# Side-chain edits in a nanobody against a plasmid stabilization system protein

## The starting design

The starting design is a 113-residue nanobody modelled against a plasmid stabilization system protein from Planctomycetaceae. All structures and binding effects here are computed rather than measured, and may be mistaken.

Target sequence: MKYPIEYTEPAKNDIEEAVRWWRDHRSPAEASKWLAEIEIKINKTLSSDPERLPLAPESDLSPYGLRQLMFGLGRRLTHRIVFTIRDGKVFILRVRHAARKDLTQDDLN

Starting nanobody: EVQLVESGGGVVQPGGSLRLSCVASRITSNLWLMAWYRQTPGNQRDWLATILGKDITEYADSVKGRFTVSRDNAKNTVYLQMNSLRPEDTALYYCRDGLNDYWGQGTLVTVSS

Numbering is sequential along each chain, not by an antibody scheme. Edits are always to the binder, and each mutant is built on and compared with the running best.

The nanobody sits on a mostly helical surface. In CDR1, W32 packs on target K12, I15 and E16 and hydrogen-bonds to that glutamate, while L33 meets target L35. In CDR2, L52 covers target E16, V19 and L35, I56 lies on target E16 and R20, D55 forms a salt bridge with target R20, and E58 rests on target P28. Framework W47 contacts target S32. In CDR3, L99 reaches the target's strand residue Y7, and R96 pairs with target E39, which also lies near the binder's like-charged D101.

## The CDR loops against the target's helices

W32Y+L52V unfavorably shifts predicted binding. No reliable pose emerges, so new contacts cannot be read. Both side chains shrink, which may loosen packing on target I15, V19 and L35.

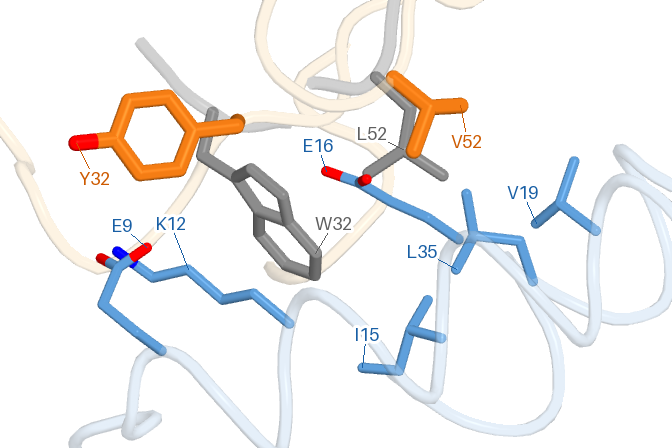
W32Y+L52V near target I15, E16, V19 and L35, with old side chains gray, new ones orange and target residues blue. These views use one predicted model apiece and draw its polar contacts as dashes; the text counts only contacts that most of the models share.

Carrying W32Y+D55E, the modelled complex appears less stable than the running best. The pose is again uncertain. The shared tyrosine is a suspect, but lengthening the acid that paired with target R20 could also contribute.

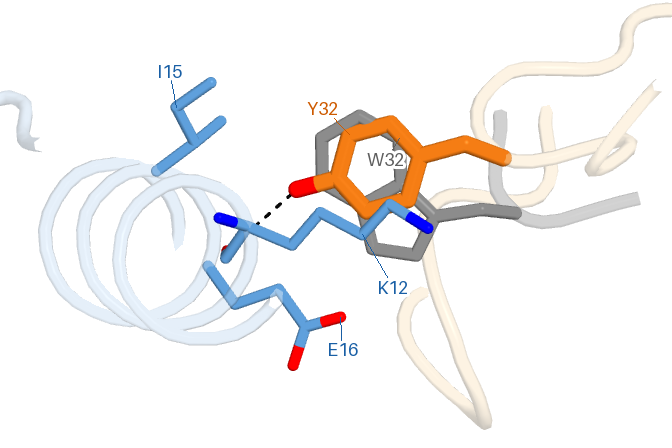
W32Y beside target K12, I15 and E16.

For E58I+G98S, predicted affinity is much higher, and this mutant becomes the running best. Binder position 58 trades its contact with target P28 for packing on target R23, A31 and S32, while S98, like the glycine, only grazes target E39. Isoleucine plausibly suits the alanine and the arginine's aliphatic stem better than an acid does, though neither edit is isolated.

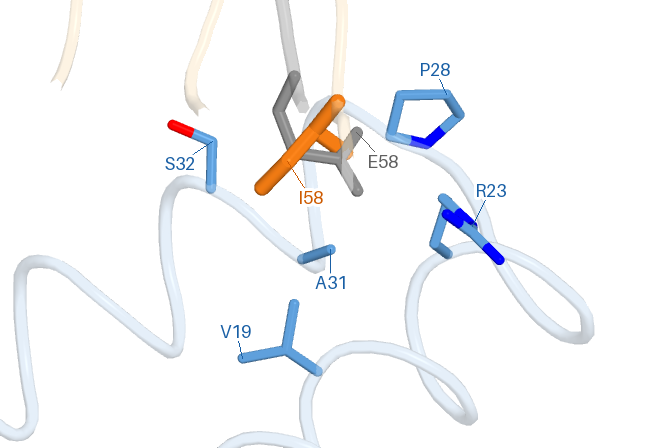
E58I among target V19, R23, P28, A31 and S32.

L33I+G53D+I56L favorably shifts predicted binding and is carried forward. I33 keeps target L35, and L56 adds target V19 to its contacts with E16 and R20. D53 gains a backbone hydrogen bond to target E16 but brings negative charge near that residue and target E9. Elsewhere, W32 reaches target Y7, I58 reaches target V19, and K54 hydrogen-bonds to target N13. The broader packing may outweigh the repulsion.

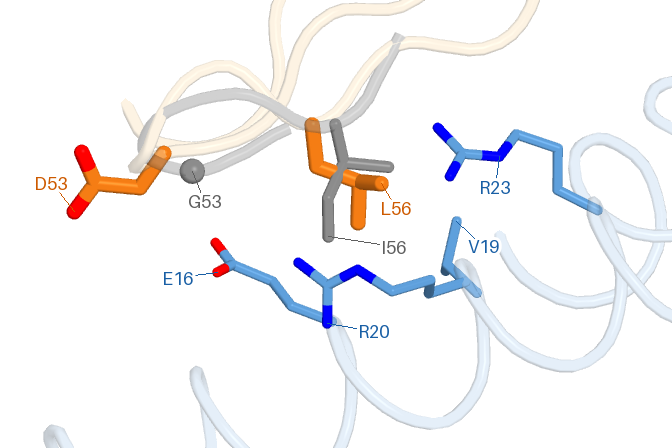
I56L and G53D near target E16, V19, R20 and R23.

## CDR2 and its neighbors near target V19, R20 and R23

With L56E+T57W, the modelled complex appears far less stable. E56 forms salt bridges with target R20 and R23 but gives up packing on target E16 and V19. W57 lacks the threonine's backbone hydrogen bond to target R23, and L52 leaves target L35. The new charge pairs apparently cannot repay these losses.

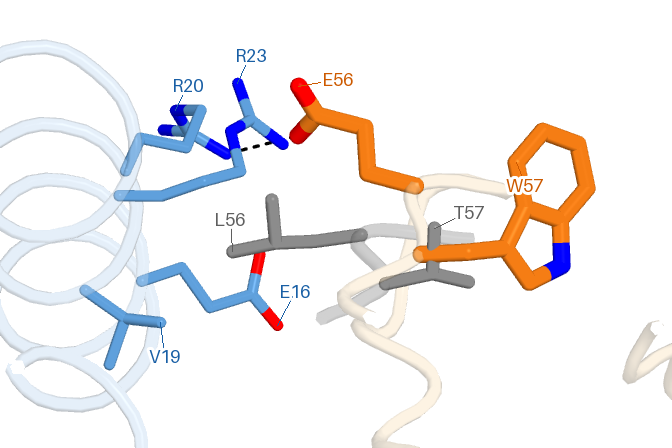
L56E+T57W near target E16, V19, R20 and R23.

Predicted affinity for I33V+L56R is much lower, with no dependable pose. Arginine would put positive charge beside target R20 and R23, and valine offers target L35 less surface. Either could be costly.

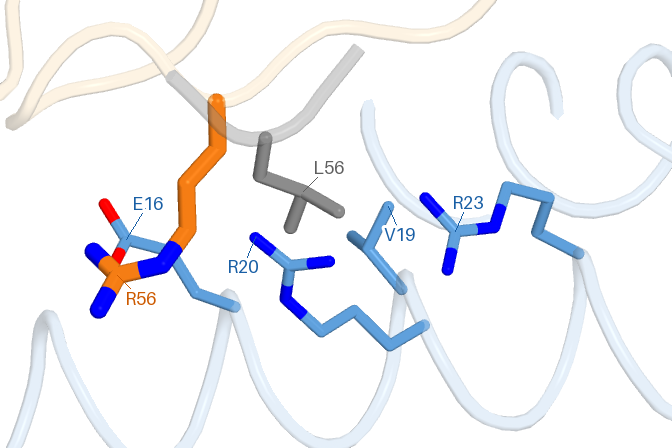
L56R near target E16, V19, R20 and R23.

K54E+L56I moves predicted binding unfavorably. I56 keeps the leucine's partners, but E54 loses the hydrogen bond to target N13, and D53 loses its backbone bond to target E16. Another acid may be unwelcome near this acidic stretch of the target.

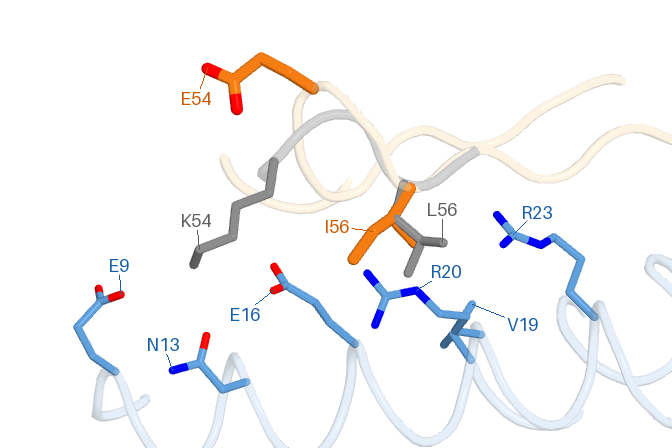
L56I and K54E near target E9, N13, E16, V19 and R20.

## CDR1 and CDR2 from target Y7 to L35

Carrying N30Q+W32R+T57D, the modelled complex appears about as stable as the running best, which is retained. R32 and D57 make no steady contact, but CDR1 finds other partners. Q30 exchanges a hydrogen bond to target K12 for packing on target Y7 and bonds to target E39 and N43. L31 takes over target Y7 and I15, and S29 bonds to target E39. This rearrangement may compensate for the missing tryptophan.

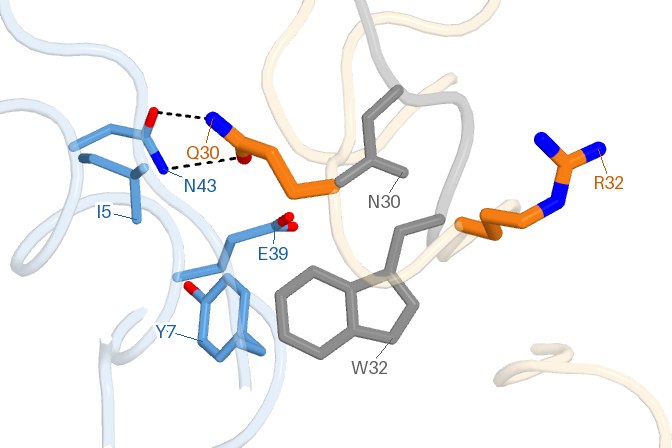
N30Q and W32R near target I5, Y7, E39 and N43, with the old binder laid onto the new pose.

L52P+I58T+Y59H has much lower predicted affinity and no trustworthy pose. The edits replace the aliphatic side chains covering target V19, A31 and L35, and proline may also distort CDR2. Y59 had only brushed target P28.

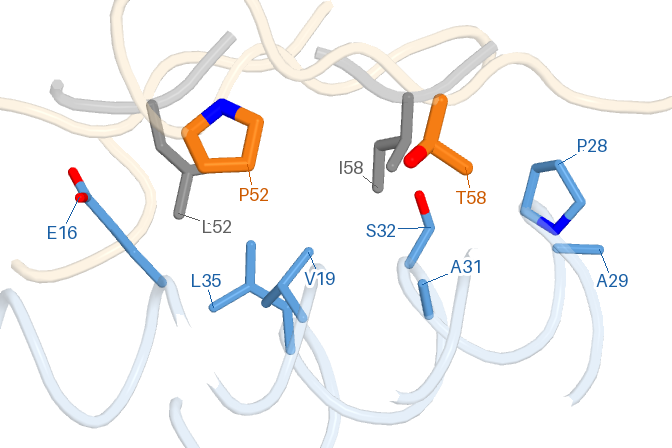
I58T and L52P near target V19, P28, A31, S32 and L35.

L56I+I58H shifts predicted binding very unfavorably, leaving the pose unresolved. L56I also appears in a milder loss, suggesting that the polar histidine ring fits poorly where isoleucine met target A31 and S32.

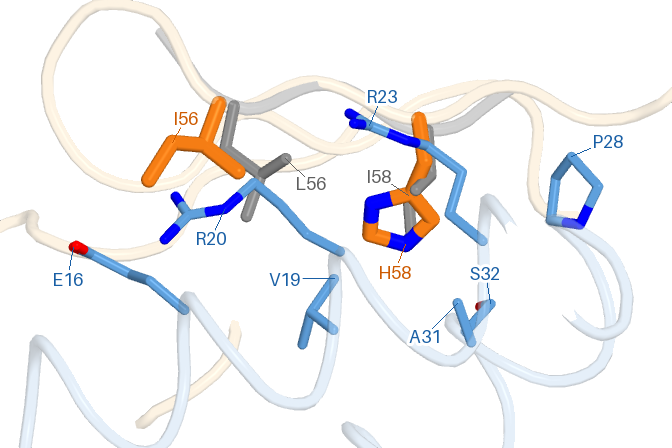
I58H and L56I near target V19, R20, R23, A31 and S32.

## CDR3 and the neighboring loops

With I58D+S98G, the modelled complex appears far less stable. The nanobody adopts a different pose, with D58 contacting target S62 and P63 and forming a salt bridge with target R86. G98 grazes target E58 and L61. Since the starting pose accommodates G98, the aspartate is the likelier cause of the move.

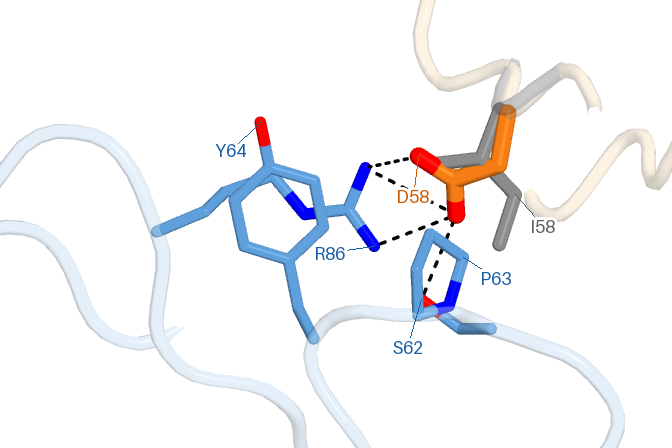
I58D near target S62, P63, Y64 and R86, with the old binder laid onto the new pose.

For N30D+S98Y, predicted affinity is similar, and the running best stands. Y98 gains packing on target L35 and A36, while D30 loses the hydrogen bond to target K12. The effects may cancel, or both may be small.

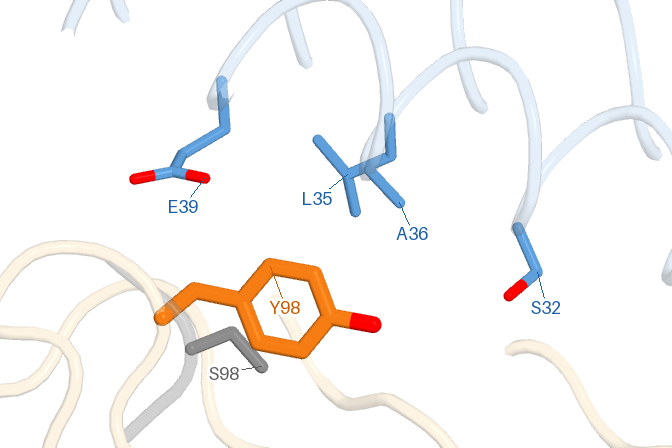
S98Y near target S32, L35, A36 and E39.

N30Q+L56Y+S98R is predicted to weaken binding greatly. Without a credible pose, the cause stays open. Q30 is tolerated in an earlier mutant, so suspicion falls on the bulky tyrosine over target V19 or the new charge in CDR3.

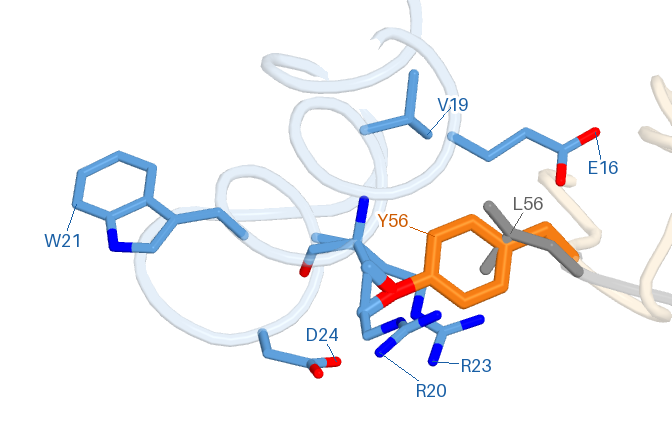
L56Y near target E16, V19, R20, W21, R23 and D24.

## The CDR2 face from target E16 to L35

Carrying T50M+L56F+Y59R, the modelled complex appears far less stable. F56 retains the leucine's partners, M50 gains packing on target S32 and L35, and R59 stays marginal at target P28. However, D53 and K54 lose their hydrogen bonds to target E16 and N13. Larger side chains may displace the loop, although the contacts hardly explain so large a drop.

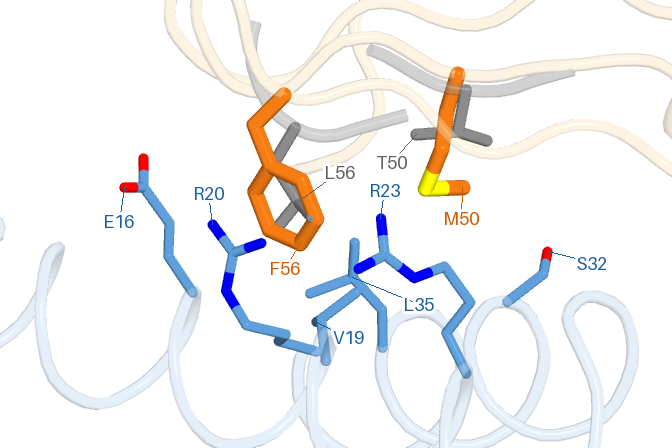
L56F and T50M near target E16, V19, R20, S32 and L35.

Predicted affinity for D53G+Y59L is higher, making it the running best. Restoring glycine removes the acid near target E9 and E16, at the price of the backbone bond to target E16 and K54's bond to target N13. L59, like the tyrosine, scarcely reaches target P28. Relief of repulsion is the likelier explanation, implying that the earlier gain with G53D may have come from its companion edits.

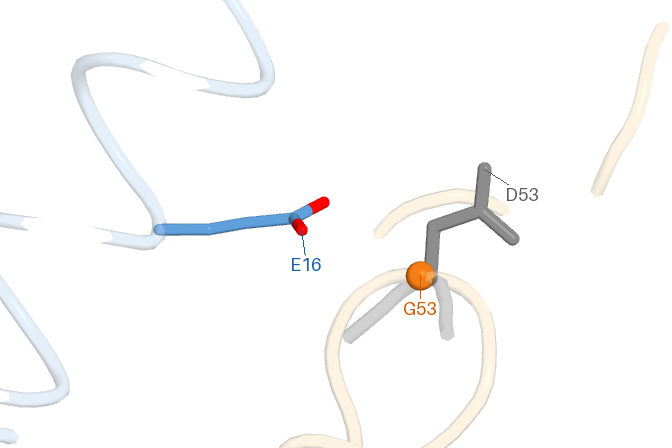
D53G beside target E16.

L52I+L56G shifts predicted binding unfavorably. I52 preserves the leucine's partners, but glycine has no side chain to cover target E16, V19 and R20. I58 also slips from target R23 and S32 toward P28, consistent with positions 56 and 58 packing as a unit.

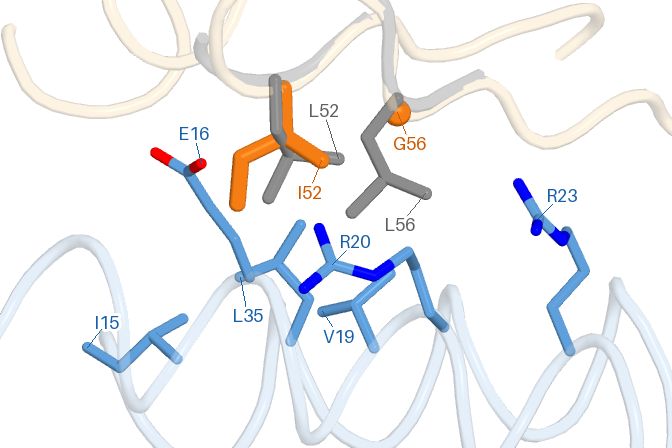
L52I+L56G near target E16, V19, R20, R23 and L35.

With I33L+I58E, the modelled complex appears far less stable. L33 still meets target L35, but E58 abandons target R23, A31 and S32 for P28. W47 loses target P28 and S32, and T57 loses its backbone bond to target R23. Isoleucine at 58 thus seems to help seat its neighbors.

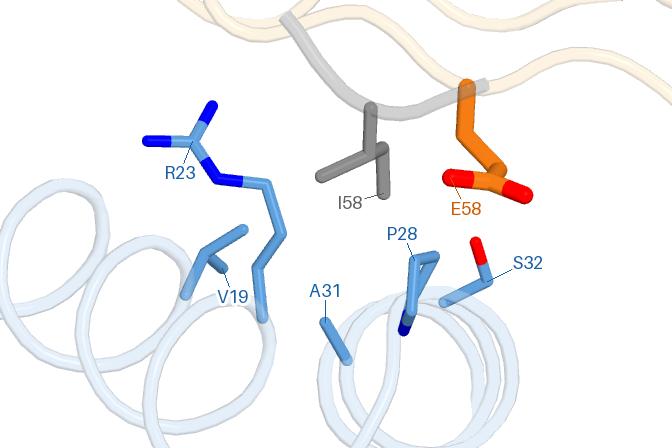
I58E among target V19, R23, P28, A31 and S32.

I33L+L56I has lower predicted affinity. L33 keeps target L35, but I56 misses target V19, W32 loses target Y7, and I58 loses target R23. Branching nearer the backbone may hold position 56 less snugly. Because the preceding mutant shares I33L and falls further, I58E appears more damaging than L56I.

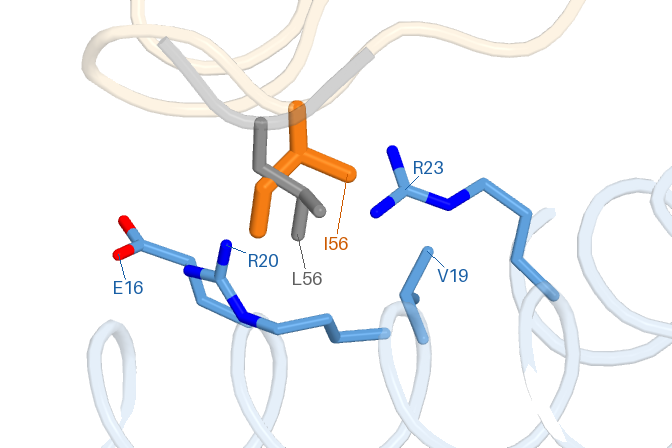
L56I near target E16, V19, R20 and R23.

I33P+L52I moves predicted binding unfavorably. P33 still packs on target L35, I52 keeps target E16, V19 and L35, and W32 adds packing on target E16. These contacts do not account for the decline.

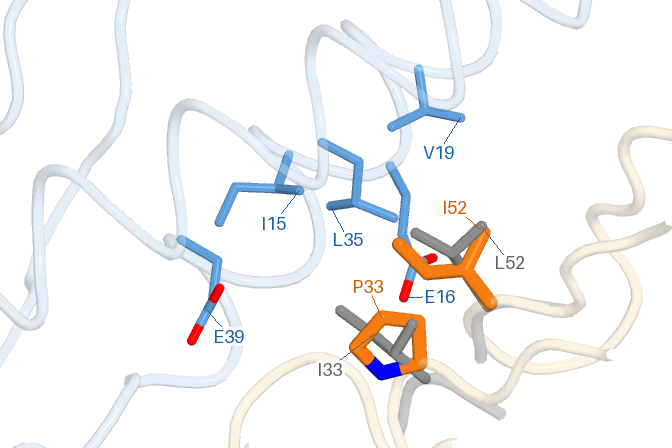
L52I and I33P near target I15, E16, V19, L35 and E39.

## The final design

The best design overall is the starting nanobody with L33I+I56L+E58I+Y59L+G98S. Its modelled interface is confident, and it is predicted to bind much better than the start.

Final nanobody: EVQLVESGGGVVQPGGSLRLSCVASRITSNLWIMAWYRQTPGNQRDWLATILGKDLTILADSVKGRFTVSRDNAKNTVYLQMNSLRPEDTALYYCRDSLNDYWGQGTLVTVSS

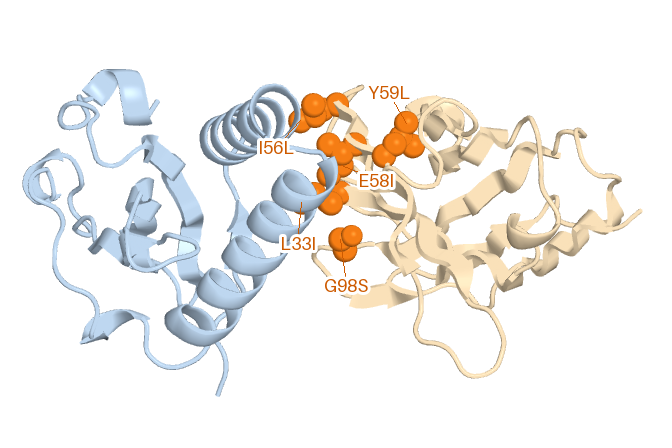
The final complex, with the target pale blue, the binder pale orange and side chains that differ from the start as orange spheres.

## What this target wants

The predictions favor medium-sized aliphatic side chains across the target's helices, though no edit is tested alone. The clearest preference is isoleucine at binder position 58, against target R23, A31 and S32. Leucines at 52 and 56 cover target E16 and V19, extending to target L35 and R20 respectively, and isoleucine at 33 also meets target L35. Between L56 and I58, T57 offers a backbone hydrogen bond to target R23.

Around this core, W32 packs on target Y7, K12 and I15 and bonds to target E16, although a rearranged CDR1 can apparently do without it. W47 rests on target P28 and S32, and L99 on target Y7 and E39. Positions 30 and 98 seem more permissive.

The predictions disfavor acidic or polar residues at 58, and charged, aromatic, beta-branched or absent side chains at 56. They also lean against proline at 33 or 52, tyrosine at 32, and acids at 53 or 54 near target E9 and E16. Even beside the target's arginines, they favor close nonpolar packing over added salt bridges.